Student: The target is a bacterial thioredoxin-like fold domain-containing protein.

Target sequence: MIIKILGAGCDKCDKSYDNAVKAAADLGIEVEIEKVEDLITMMKYGIMTTPGIVVDEKVVMVGRVPKVEEFKSMIRA

Starting nanobody, numbered sequentially along the chain: QVQLQESGGGLVQPGGSLRLSCTASESIDKFLEMGWYRQISGKERELVARITIRIGFTDYSDSVKGRFTITRDNTKNTVYLQMNSLKRGDTAVYYCNALRLVYGMAEDIWGQGTQVTVSS

Here is the predicted structure of the unmutated complex.
């Protein structure tokens, strides 16, 4: 499973990354969590609103910081 | 253009129940999120309940946790808000919301709202 946090220079993106890391740690599950700041890569997902949350190449959320529990739900899915 | 149609509002006594419905004019599988917001008179619109469509995660404001439940029926393109143990403080106009991507940009779609009044 790969979770990508899309956005550059964004406080909400940083918080989203931190929440994803905490969710994986709380579950004791190894998840690849990637911060994506490259505009070309972001455009490939069709996302212009940040943060963008992509789980295994599927856009699941844009424009808000997922709670730690929300990331746990993504990981357990 | 996508439209949201709310129904189910009305007058109810404290402790009573209501179920709100919101039907979309197209498949709700195309949305990232759907939810319910409310506007209490004199206050700004606030989140009540939200479902992240692609993962099924439900989220509630603290003031309604344990009393309200958001569900969906994809075959009817409808989300529901079951409101139990209603209090006078729940009196508000309730709005259905959906979030989609249009050319990579987030777009909020709003219903016209339905009045819920909790009064004895």
């Amino acid at each position: 499973m790969i979770i990508k946090i899309l956005g550059a220079g964004c406080d909400k993106c940083d918080k989203s990354y931190d929440n994803a890391v905490k969710a994986a740690a709380d579950l004791g599950i190894e998840v690849e969590i990637e911060k994506v700041e490259d505009l070309i890569t972001m455009m490939k997902y069709g996302i212009m609103t940040t943060p963008g949350i992509v789980v295994d190449e599927k856009v699941v959320m844009v424009g808000r910081v997922p709670k730690v529990e929300e990331f746990k739900s993504m990981i357990r899915a | 253009q996508v439209q949201l149609q709310e129904s189910g509002g009305g007058l109810v006594q404290p402790g009573g129940s209501l179920r709100l419905s919101c039907t979309a004019s197209e498949s709700i599988d195309k949305f990232l999120e759907m939810g319910w917001y409310r506007q209490i008179s004199g206050k700004e619109r606030e989140l009540v309940a939200r479902i992240t469509i692609r993962i099924g995660f439900t989220d509630y404001s603290d003031s309604v946790k344990g009393r309200f439940t958001i569900t969906r029926d994809n075959t009817k393109n409808t989300v529901y808000l079951q409101m139990n143990s209603l209090k006078r403080g729940d009196t508000a106009v309730y709005y259905c919301n959906a979030l989609r991507l249009v050319y990579g940009m987030a777009e909020d779609i709003w219903g016209q709202g339905t009045q819920v009044t909790v009064s004895s």

Tutor: All structures and binding effects here are computed rather than measured, so they may be mistaken.

Student: What does the nanobody mutation F57S do?

Tutor: It is computed to be strongly favorable. Phe57, in CDR2, lies against the target's Glu69 and Glu70, whereas serine sits against Ser73 and Met74 further along that helix. The binder's Thr52 trades hydrogen bonds to Arg64 and Glu70 for contact with Val60, and its Glu33 reaches Met61. Removing the bulky ring probably lets CDR2 settle onto this hydrophobic surface. The mutant becomes the parent.

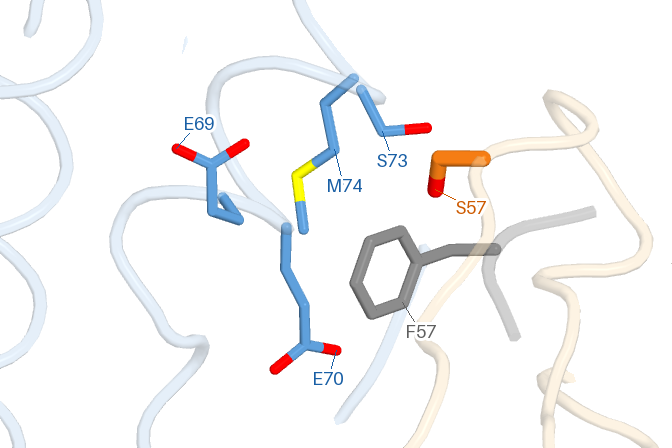
F57S beside the target's Glu69, Glu70, Ser73 and Met74, with the old side chain in gray, the new one in orange and target residues in blue. Here and below, any dashes link polar atoms that lie close in one sampled model; a bond that most other predictions lack is treated as absent in the text.

Student: What about T52G, in the same loop?

Tutor: The modelled interaction gets weaker. Thr52 rests on the target's Val60, and glycine keeps no consistent contact. Threonine's methyl group likely supplies useful packing, and glycine may also loosen the loop. The parent keeps Thr52.

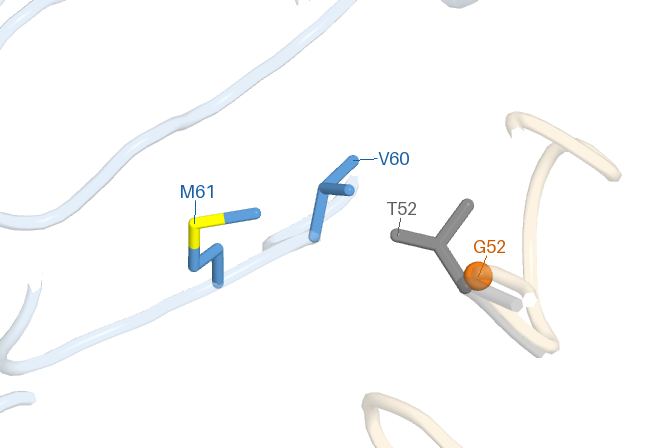
T52G near the target's Val60 and Met61.

Student: And L32S, in CDR1?

Tutor: That is predicted to be highly deleterious. Leu32 covers Val59, Met61 and Val62, a hydrophobic stretch of a target strand. With serine, the nanobody cannot be placed reliably. A short polar side chain presumably leaves that patch uncovered, so leucine stays.

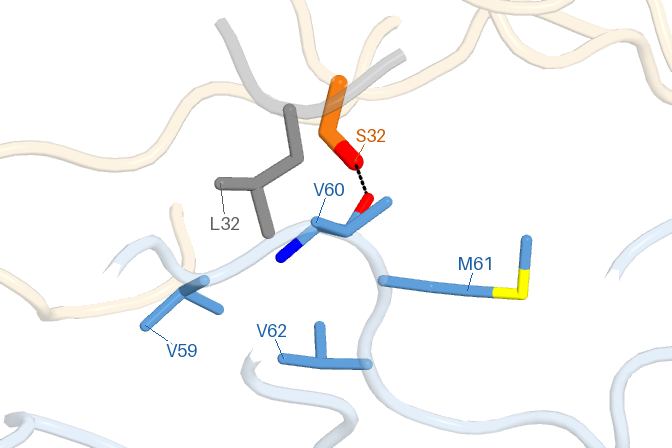
L32S with the target's Val59, Val60, Met61 and Val62.

Student: How does L32F fare?

Tutor: It is expected to hurt badly. Phenylalanine still touches the target's Val59 and Val62, but exchanges Met61 for Gly46, and the nanobody shifts. The binder's Glu33 loses both its contact with Met61 and its salt bridge to Arg64. Being hydrophobic is apparently not enough here, and the ring seems to fit less well than leucine. The parent is unchanged.

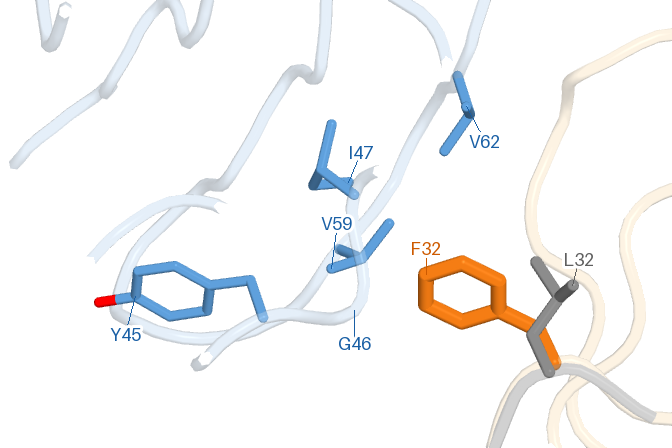
L32F near the target's Tyr45, Gly46, Ile47, Val59 and Val62, with the old binder laid onto the new pose.

Student: What happens with L32F/R54E?

Tutor: The pair is computed to be unfavorable, though less so than L32F alone. Phe32 again meets the target's Gly46, Val59 and Val62. In CDR2, Arg54 had a hydrogen bond to the backbone of Val59, while Glu54 lies against Met48 in a different binding orientation. R54E may offset part of the damage, but that says little about its effect in the parent's pose. Neither mutation is kept.

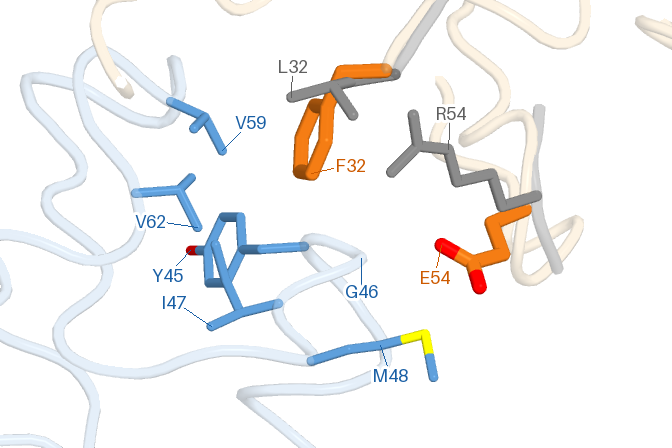
L32F/R54E with the target's Tyr45, Gly46, Ile47, Met48, Val59 and Val62, the old binder overlaid on the new pose.

Student: Suppose the step is S57E/G104T.

Tutor: The modelled interaction gets much weaker, and no trustworthy pose emerges. In the parent, Ser57 fits against the target's Ser73 and Met74, and Gly104 in CDR3 forms a backbone-to-backbone hydrogen bond with Met48. Glutamate brings bulk and charge to an already acidic helix, while threonine could disturb a backbone shape that glycine allows. Either could be responsible, and both are discarded.

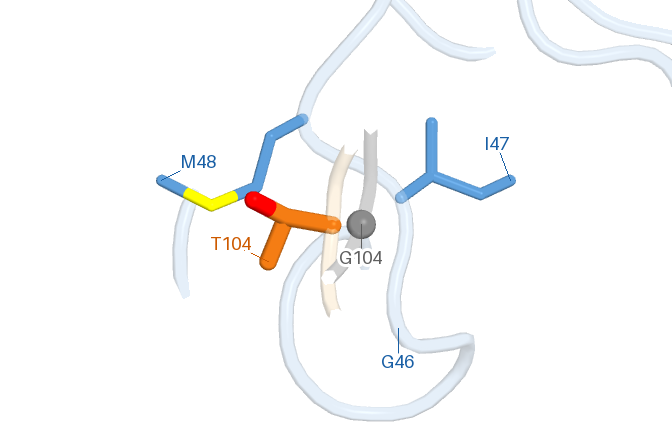
G104T near the target's Gly46, Ile47 and Met48, with the variant laid onto the parent's pose.

Student: What does L101I do in CDR3?

Tutor: It is far inferior by the score. Both leucine and isoleucine touch the target's Val62, and the only contact lost is between the binder's Glu33 and Met61. That hardly explains so large an effect. Branching closer to the backbone might alter the loop's shape, but this is a guess. Leu101 stays.

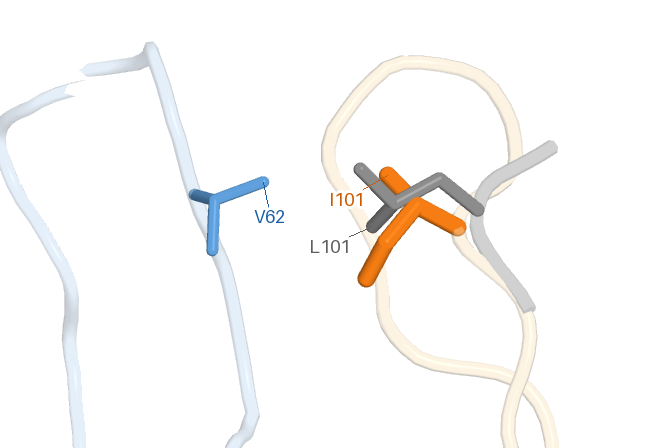
L101I beside the target's Val62, with the old binder superimposed on the new pose.

Student: And I55K, back in CDR2?

Tutor: It is predicted to be severely deleterious. Ile55 nestles among the target's Val55, Val60 and Met74, where strands meet a helix. Lysine leaves the complex without a dependable pose, probably because it would bury a charge among nonpolar side chains. The parent retains isoleucine.

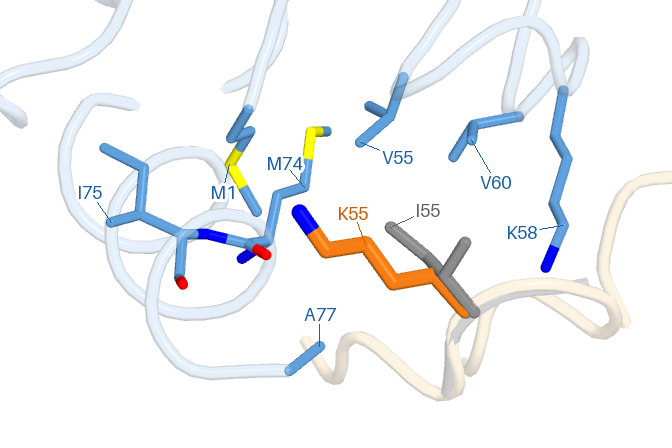
I55K, laid onto the parent's pose, among the target's Met1, Val55, Lys58, Val60, Met74, Ile75 and Ala77.

Student: What is the result of T52E?

Tutor: It is expected to hurt considerably. Glutamate keeps threonine's contact with the target's Val60, reaches Met61 and forms a salt bridge with Arg64. But it also approaches the negative Glu70, and the binder's Leu32 and Glu33 both lose Met61. Repulsion and displaced packing seem to outweigh the new bridge. Taken with T52G, this suggests a compact, uncharged side chain suits the position, and Thr52 remains.

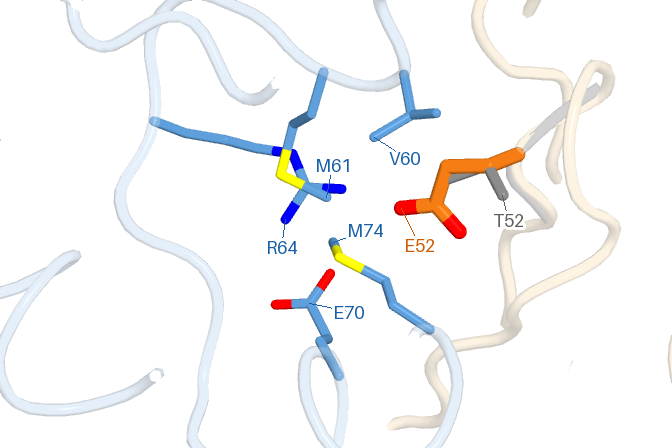
T52E with the target's Val60, Met61, Arg64, Glu70 and Met74.

Student: How about Y103F?

Tutor: That is predicted to be beneficial. This CDR3 residue only grazes the target's Met48, whether it is tyrosine or phenylalanine. The mutation just removes a hydroxyl group, and the contacts do not reveal why that matters. Phe103 joins Ser57 in the new parent.

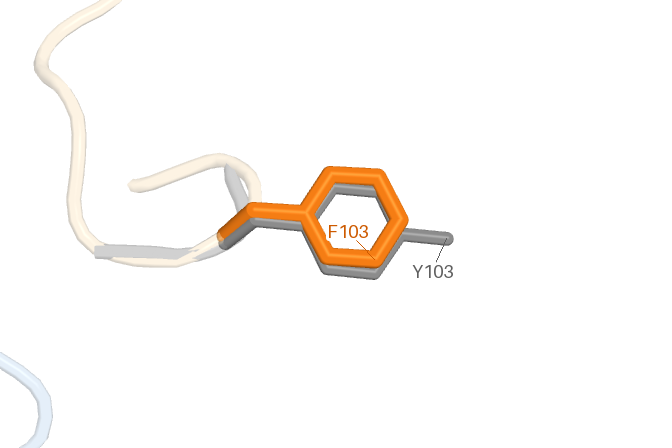
Y103F, with no target residue close enough to be drawn.

Student: What comes of R54Q/L99E?

Tutor: The modelled interaction gets stronger. Arg54's hydrogen bond to the backbone of the target's Val59 gives way to Gln54 lying against Lys58. Position 99 in CDR3 only brushes Val62, before and after. Meanwhile, the binder's Leu32 extends its coverage to Val60. Removing a positive charge near Lys58 could help, as could the fuller packing, but neither mutation appears alone, so the credit cannot be divided. Both are carried forward.

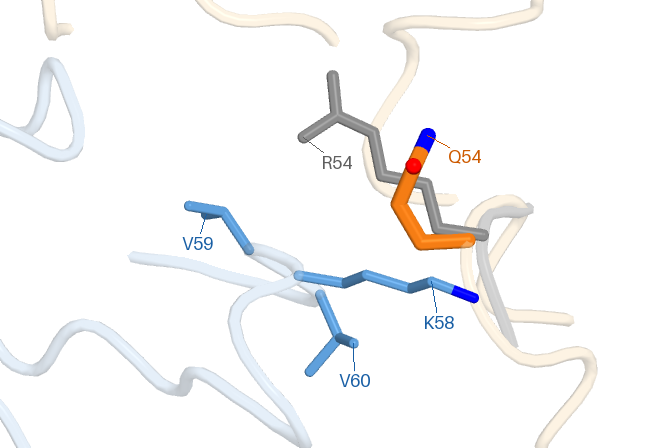
R54Q beside the target's Lys58, Val59 and Val60.

Student: What does S57R do to this parent?

Tutor: It is computed to be very unfavorable. Serine sits against the target's Ser73 and Met74, but arginine yields no reliable placement of the nanobody. Although a positive charge might seem to suit nearby Glu70, the long side chain probably lacks room against the helix. Ser57 is retained.

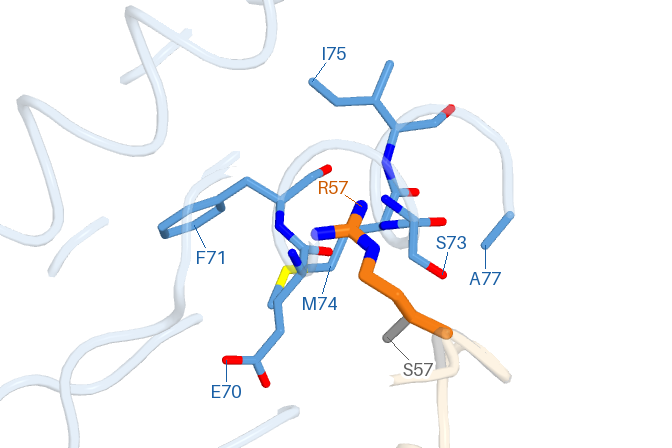
S57R, overlaid on the parent's pose, near the target's Glu70, Phe71, Ser73, Met74, Ile75 and Ala77.

Student: And L32M/S57F?

Tutor: Together they are expected to hurt a great deal. Leu32 spans the target's Val59 through Val62, whereas methionine touches only Met61. Phe57 returns to Glu69 and Glu70, keeping Ser73 but losing Met74. Elsewhere, the binder's Glu33 loses Met61, Arg50 stops lying against Arg64, and Ile55 leaves Val55. The first step already counts against Phe57, so methionine's own share is uncertain. Neither is adopted.

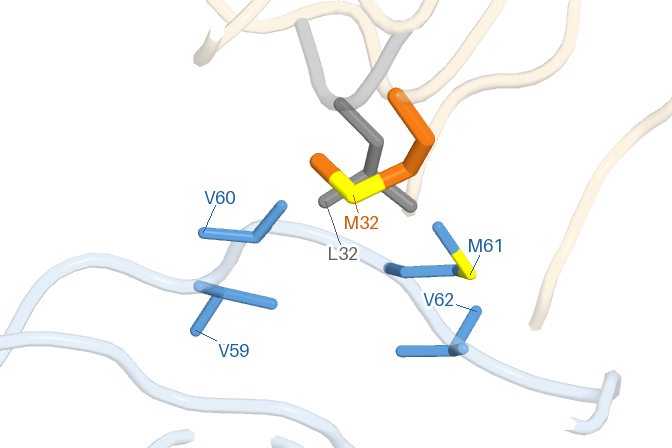
L32M with the target's Val59, Val60, Met61 and Val62.

Student: What about S57I?

Tutor: It is inferior to the parent by the score. Isoleucine keeps serine's contacts with the target's Ser73 and Met74 and adds Glu70, while the binder's Asp59 gains packing against Lys67. However, Leu32 loses Val60, Gln54 loses Lys58, and Ile55 loses Met74. Extra bulk here seems to pry other residues away, which fits the results with phenylalanine and arginine. Serine stays.

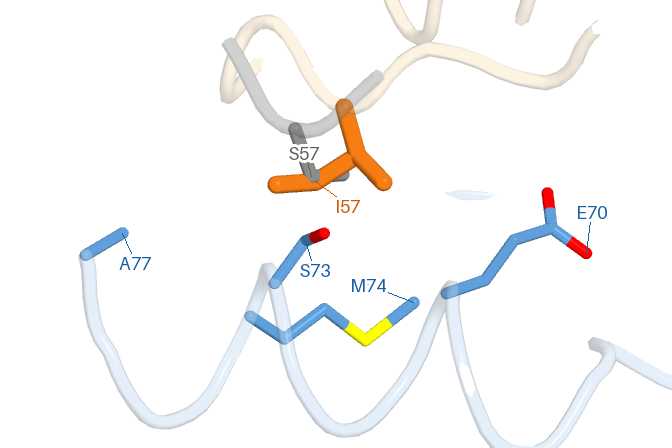
S57I beside the target's Glu70, Ser73, Met74 and Ala77.

Student: How does Q54I/D59N turn out?

Tutor: The modelled interaction becomes far weaker. Isoleucine at 54 touches the target's Lys58, as glutamine does. Asp59, also in CDR2, has a salt bridge with Lys67 but sits near the like-charged Glu70, and asparagine instead forms hydrogen bonds to both. The binder's Arg50 also loses its packing on Arg64. The salt bridge may be worth more than relieving the repulsion, though Q54I could equally be responsible. The parent keeps Gln54 and Asp59.

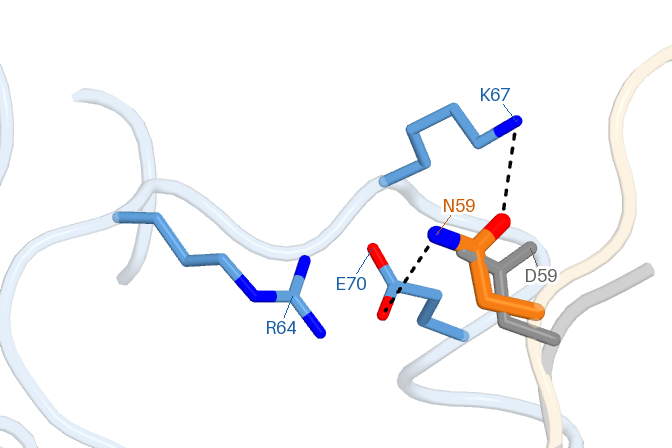
D59N with the target's Arg64, Lys67 and Glu70.

Student: And R50E?

Tutor: It is predicted to be deleterious. Arg50 in CDR2 lies against the target's Arg64, despite their shared charge, and forms a salt bridge with Glu70. Glutamate reverses this, pairing with Arg64 and facing repulsion from Glu70, while the binder's Leu32 loses Val60. With the binder's Glu33 and Asp59 already near Glu70, arginine probably balances an acidic cluster that another glutamate would worsen. Arg50 stays.

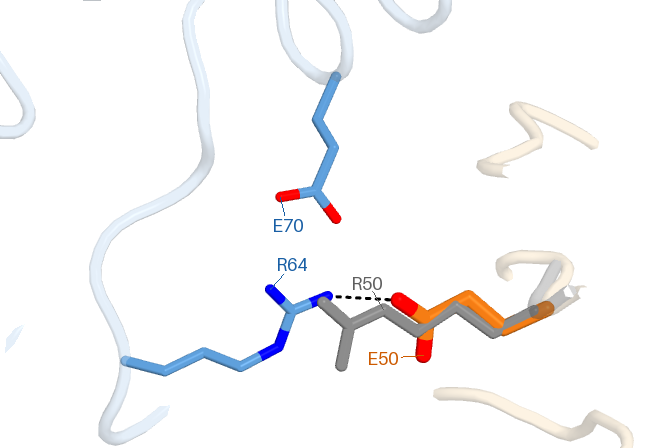
R50E with the target's Arg64 and Glu70.

Student: Which design is best overall?

Tutor: The current parent, carrying R54Q/F57S/L99E/Y103F. Its modelled interaction is much stronger than the starting nanobody's, and its interface is predicted with confidence.

Final sequence: QVQLQESGGGLVQPGGSLRLSCTASESIDKFLEMGWYRQISGKERELVARITIQIGSTDYSDSVKGRFTITRDNTKNTVYLQMNSLKRGDTAVYYCNAERLVFGMAEDIWGQGTQVTVSS

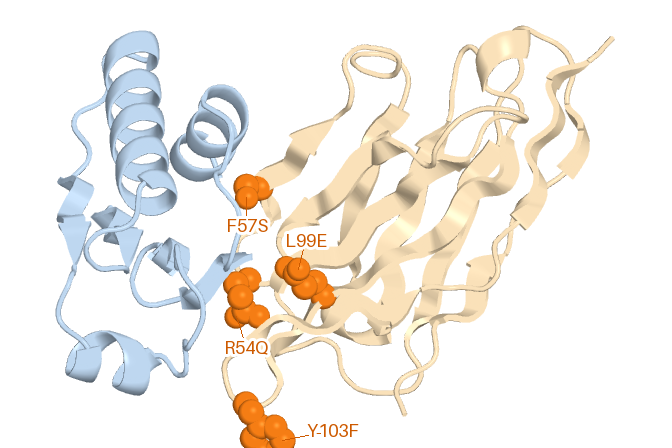
The whole final complex, with the target in pale blue, the binder in pale orange and the side chains that differ from the start as orange spheres.

Student: So what does this target want from a binder?

Tutor: The predictions favor well-fitted hydrophobic cover for the target's strand from Val59 to Val62. On the binder, that means leucine at 32 and 101, compact threonine at 52, and isoleucine at 55 reaching toward Val55 and Met74. Position 57 does best with a small residue, serine, against the helix, where the backbone of neighboring Thr58 forms a hydrogen bond to Ser73.

Around this core, the favored design pairs the binder's Glu33 with Arg64, Arg50 with Glu70, and Asp59 with Lys67. Its Gly104 and Met105 hold the target's loop at Met48, through a backbone hydrogen bond and packing respectively. Phe103 is preferred for unclear reasons, and Gln54 and Glu99 are supported only as a pair.

The predictions argue against bulk at 57, charge at 52 or 55, more negative charge near the target's Glu70, and stripping back the side chain at 32 or 52. Even swapping one hydrophobic residue for another at 32 or 101 can be costly, and a new salt bridge is not expected to help if it disrupts the packing around it.